Changing a nanobody against a bacterial DUF4911 domain-containing protein

Target sequence: MIFKLIDDNKKVKMVKKYYKLKRKDISIIQFIIEGYEGMATVTTTDPRAAIIQVSIIPDFLSEIKNVINDLKNKYQMEEINYPEKQQQV

Starting nanobody: QVKLEESGGGLVQAGGSLRLSCAASGSISSIEHMGWFRQAPGKEREFVADIDLGDGTTYYADSVKGRFTIYRDNYKNTVYLQMNSLKPEDTAVYYCNAFSSSSKRFYWGQGTQVTVSS

The site on the target comprises helix residues R23, K24, I26, S27, I28, Q30, F31, E34 and K74, a strand from T41 to T45, and loop residues P47, R48 and Y75. Numbering runs sequentially along each chain rather than following an antibody scheme. All structures and binding effects here are computed predictions, not measurements. Each step is compared with the parent, the best design so far.

What does S to R at position 101 do? This CDR3 serine has no steady contact with the target.

Result: The calculation rates it about the same, and the parent stays. The variant has no reliable pose, so no new contact can be assigned.

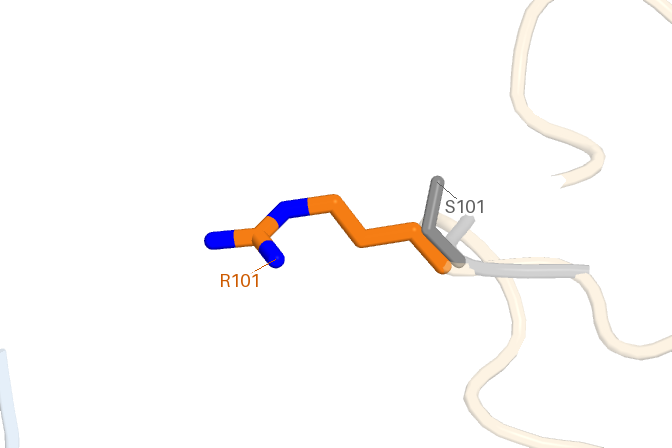
S to R at position 101, with no target residue near enough to draw; close-ups show old side chains gray, new ones orange and target residues blue. These views use one predicted model apiece and draw its polar contacts as dashes; the text counts only contacts that most of the models share.

How about D to Y at position 52 with S to D at position 103? D52, in CDR2, has no steady contact, and S103, in CDR3, grazes target T43.

Result: The pair is disfavored and dropped. No dependable pose emerges, and neither change can be blamed individually.

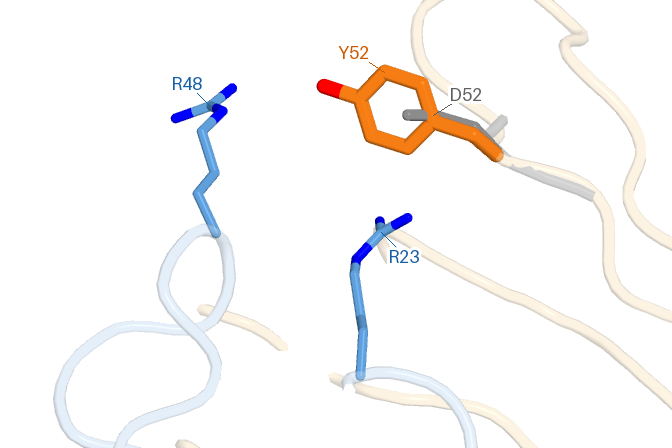
D to Y at position 52, with target R23 and R48.

What follows from F to N at position 106? This CDR3 ring packs against target I26 and S27, while its backbone hydrogen-bonds to Q30.

Result: The calculation disfavors it. The pose is uncertain, but a small polar amide probably cannot replace the ring's packing against the helix.

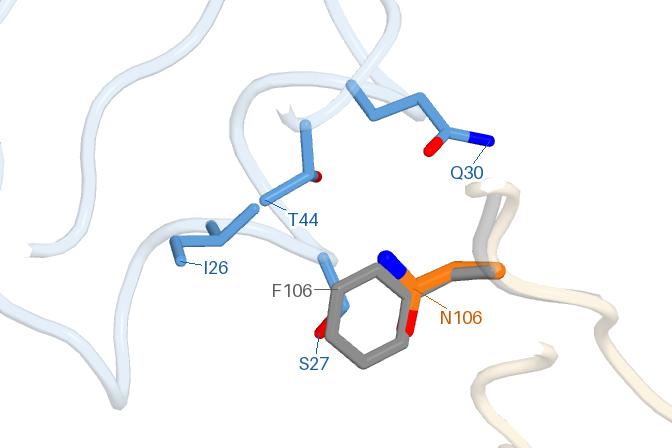
F to N at position 106, with target I26, S27, Q30 and T44.

What about H to N at position 33 with R to K at position 105? H33, in CDR1, hydrogen-bonds to target R23. R105, in CDR3, forms a salt bridge with target E34 and a hydrogen bond to the V42 backbone.

Result: The pair is favored and becomes the parent. K105 keeps both of arginine's interactions, while N33 only brushes R23. These contacts do not explain the gain, and neither change can take sole credit.

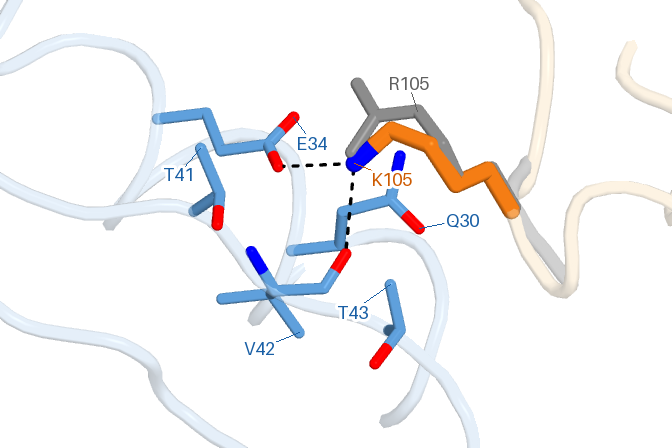
R to K at position 105, with target Q30, E34, T41, V42 and T43.

How do Y to G at position 59 and N to F at position 97 fare together? Y59, in CDR2, lightly touches target R23, and N97, in CDR3, hydrogen-bonds to target S27.

Result: They are strongly disfavored, with no reliable pose. Phenylalanine cannot supply that hydrogen bond and glycine may loosen CDR2, but the effects are not separated.

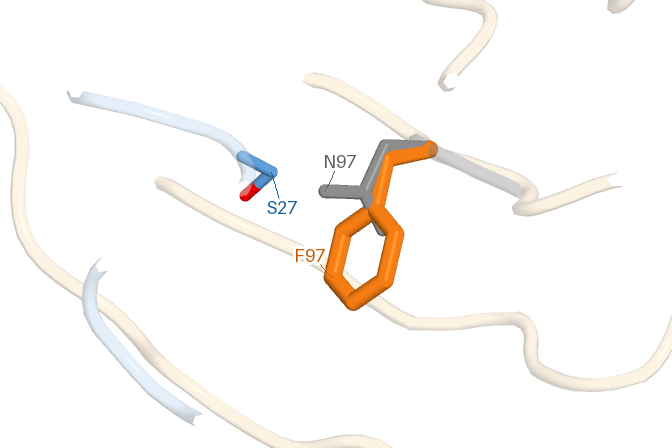
N to F at position 97, with target S27.

What happens with K to Y at position 105? The lysine links target E34 and the V42 backbone.

Result: The calculation strongly disfavors tyrosine and leaves the pose unsettled. Losing the positive charge that pairs with E34 is a likely cause.

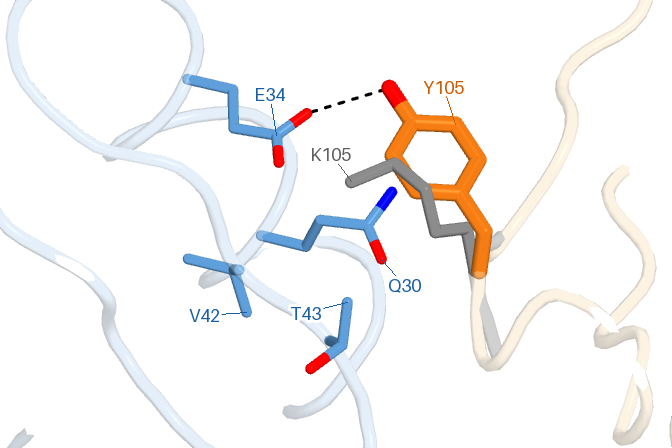
K to Y at position 105, with target Q30, E34, V42 and T43.

How does F to V at position 106 compare? The ring rests on target I26 and S27.

Result: Valine is strongly disfavored and yields no trustworthy pose. Although hydrophobic, it is probably too short to cover the same surface.

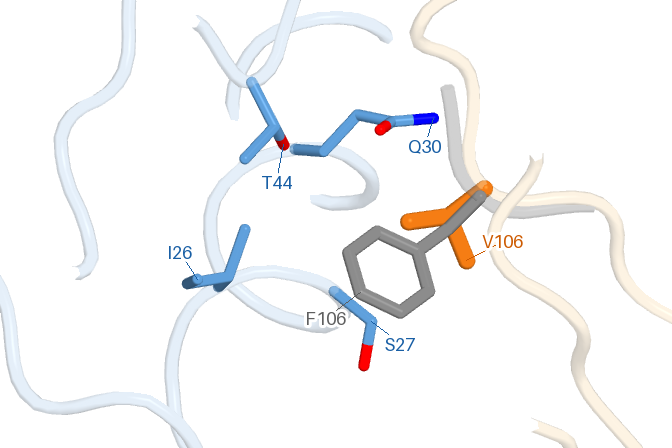
F to V at position 106, with target I26, S27, Q30 and T44.

What comes of K to S at position 105? The lysine's amino group serves both target E34 and the V42 backbone.

Result: This change is heavily disfavored, and the pose is uncertain. Serine is uncharged like tyrosine, suggesting that the position needs a long, positive side chain.

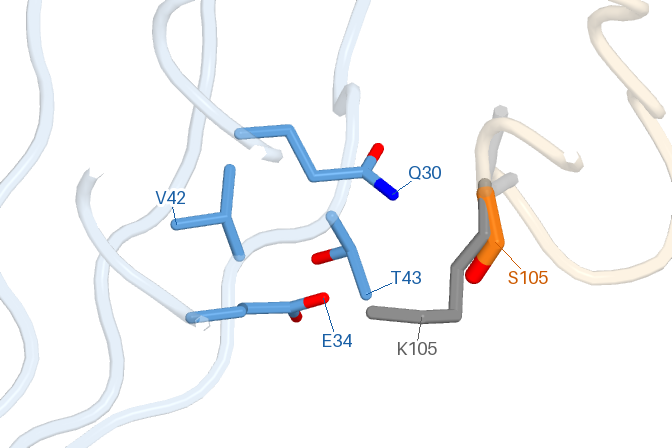
K to S at position 105, with target Q30, E34, V42 and T43.

What is the effect of F to N at position 99? This CDR3 ring packs against target T44 and P47.

Result: The calculation disfavors it by a wide margin and finds no dependable pose. Proline and threonine's methyl group offer a nonpolar surface that likely suits a ring better than an amide.

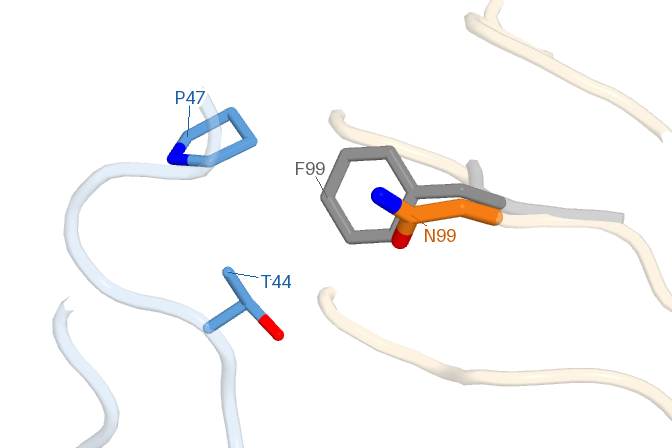
F to N at position 99, with target T44 and P47.

What about N to E at position 97 with F to P at position 106? N97 hydrogen-bonds to target S27, and F106 packs on I26 and S27 with a backbone bond to Q30.

Result: The combination is strongly disfavored, without a settled pose. Proline removes the ring and the backbone NH, while glutamate adds length and charge, so either could be responsible.

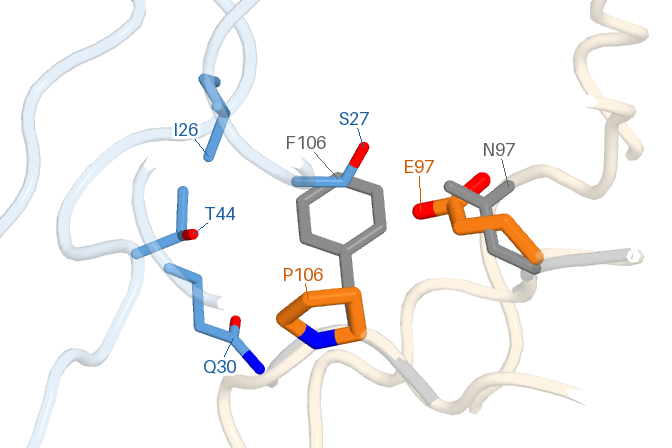
F to P at position 106 and N to E at position 97, with target I26, S27, Q30 and T44.

How does N to S at position 97 fare? The asparagine hydrogen-bonds to target S27.

Result: Serine is strongly disfavored, and no reliable pose appears. It can form hydrogen bonds too, so asparagine's reach or geometry may be what matters.

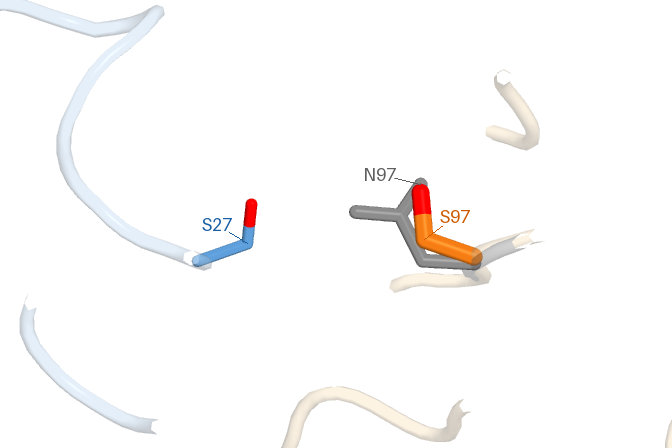
N to S at position 97, with target S27.

What does N to L at position 33 do? The asparagine makes only slight contact with target R23.

Result: Leucine is strongly favored and is carried forward. It only grazes target R23 and P47, but elsewhere binder E32 gains a salt bridge with R48, D50 gains one with R23, and K104 packs on T43. Leucine may act indirectly, helping nearby loops settle against the target.

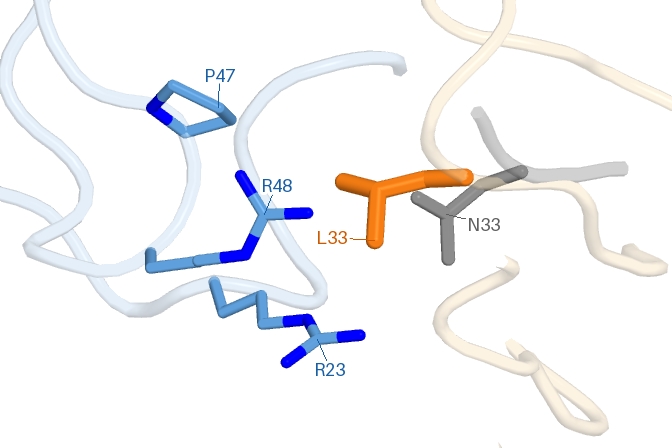
N to L at position 33, with target R23, P47 and R48.

What follows from D to F at position 52? In the current parent, D52 forms a salt bridge with target R48.

Result: The calculation favors phenylalanine, giving a new parent. The ring packs on target R23 and R48, and binder D55 replaces E32 as a salt-bridge partner of R48. Arginines have long, flat-ended side chains that suit aromatic packing, which plausibly explains the gain.

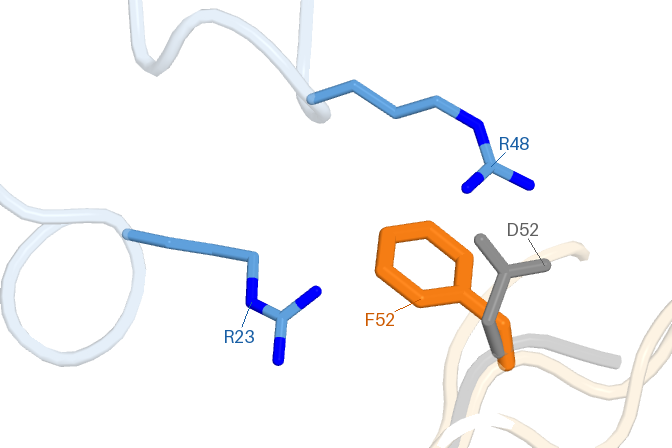
D to F at position 52, with target R23 and R48.

How about Y to R at position 59? The tyrosine brushes target R23 and K24.

Result: The calculation shows no clear preference, so Y59 stays. The new arginine packs on target R23 but brings like charges together, and the two effects may cancel.

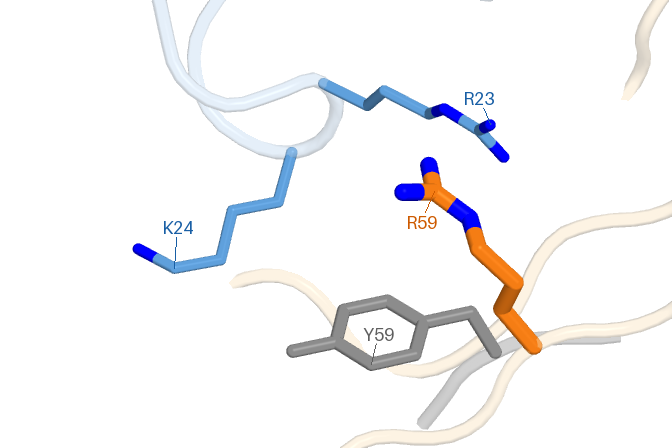
Y to R at position 59, with target R23 and K24.

What happens with F to N at position 52? The ring lies against target R23 and R48.

Result: Asparagine is strongly disfavored. It scarcely reaches R48, and other contacts shift. Binder L33 and D50 pick up R48, F37 moves from target I28 to K24, and the salt bridges from E44 to target K74 and from D55 to R48 vanish. The ring probably helps hold the nanobody's orientation.

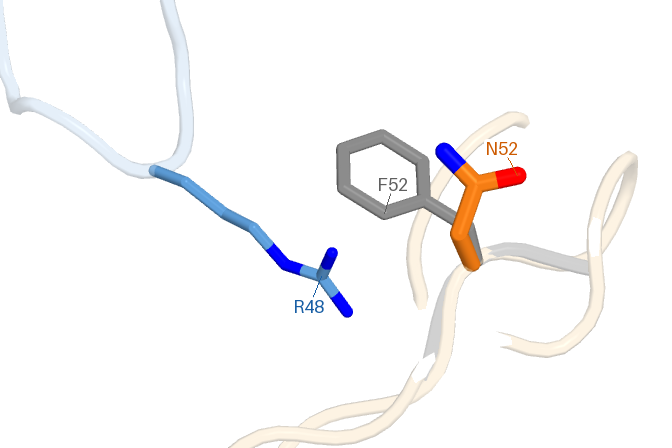
F to N at position 52, with target R48.

What comes of F to E at position 52? The phenylalanine packs on both target arginines, R23 and R48.

Result: The calculation strongly disfavors glutamate. It forms salt bridges with both arginines, but binder D55 loses its bridge to R48. With D50 and D55 nearby, another acid may only compete for partners while giving up the ring's packing.

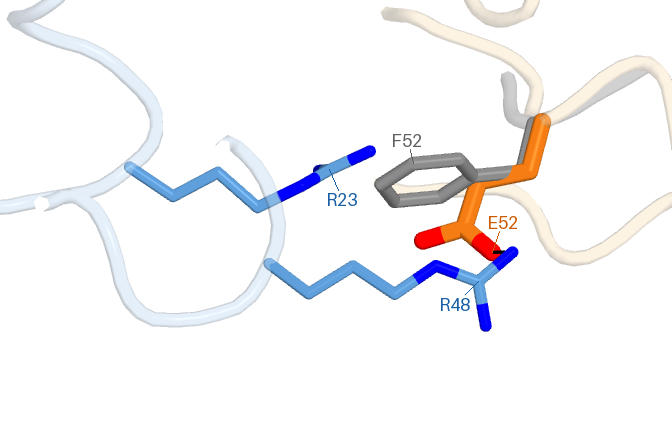
F to E at position 52, with target R23 and R48.

How do D to I at position 50 and K to R at position 105 fare together? D50, in CDR2, forms a salt bridge with target R23, and K105 engages target E34 and the V42 backbone.

Result: The pair is heavily disfavored and has no dependable pose. Arginine made the same contacts as lysine in the starting design, so suspicion falls on losing D50's charge, though that change is not isolated.

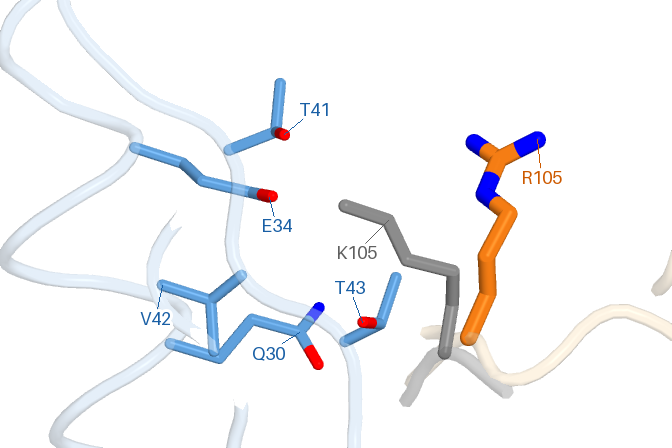
K to R at position 105, with target Q30, E34, T41, V42 and T43.

What does F to V at position 106 do in the current parent? The ring still packs on target I26 and S27, with a backbone bond to Q30.

Result: Valine is again strongly disfavored. It keeps the backbone bond and packs on S27 and Q30, and binder F37 gains contact with S27, but the packing on I26 is lost. Reaching I26 seems to require the larger side chain.

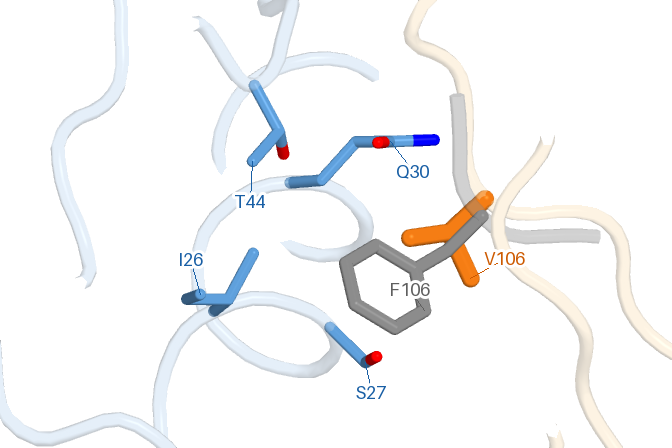
F to V at position 106, with target I26, S27, Q30 and T44.

The best design overall carries H to L at position 33, D to F at position 52 and R to K at position 105. The calculation strongly favors it over the start, with moderate confidence in the predicted interface.

Final nanobody: QVKLEESGGGLVQAGGSLRLSCAASGSISSIELMGWFRQAPGKEREFVADIFLGDGTTYYADSVKGRFTIYRDNYKNTVYLQMNSLKPEDTAVYYCNAFSSSSKKFYWGQGTQVTVSS

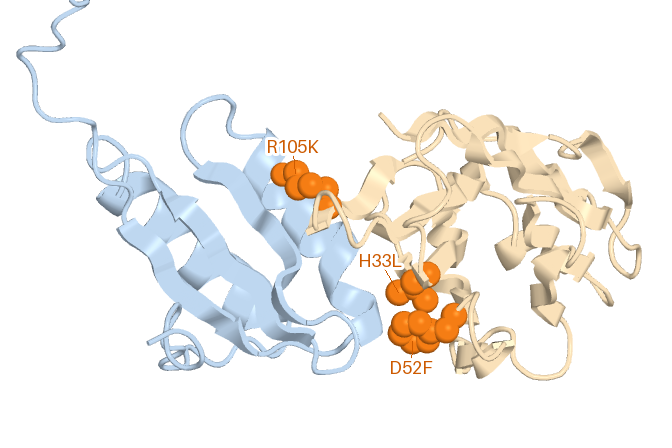
The final complex, with the target pale blue, the binder pale orange and the changed side chains as orange spheres.

So what does this target want from a binder? In CDR3, the predictions favor aromatic rings at 99, against target T44 and P47, and at 106, against I26 and S27. They favor asparagine at 97 for S27 and a long positive side chain at 105 for E34 and the V42 backbone. Around target R23 and R48, they favor a ring at 52 flanked by the acids D50 and D55, with leucine at 33.

Other modelled contacts are never tested directly. Binder K104 pairs backbone to backbone with target T44, and framework residues F37, E44, F47 and W108 meet target I28, K74, K24 and S27 respectively.

The predictions argue against shrinking the rings at 52, 99 or 106, shortening N97, or removing the charge at 105. They also argue against putting an acid in place of F52, even one that forms salt bridges of its own.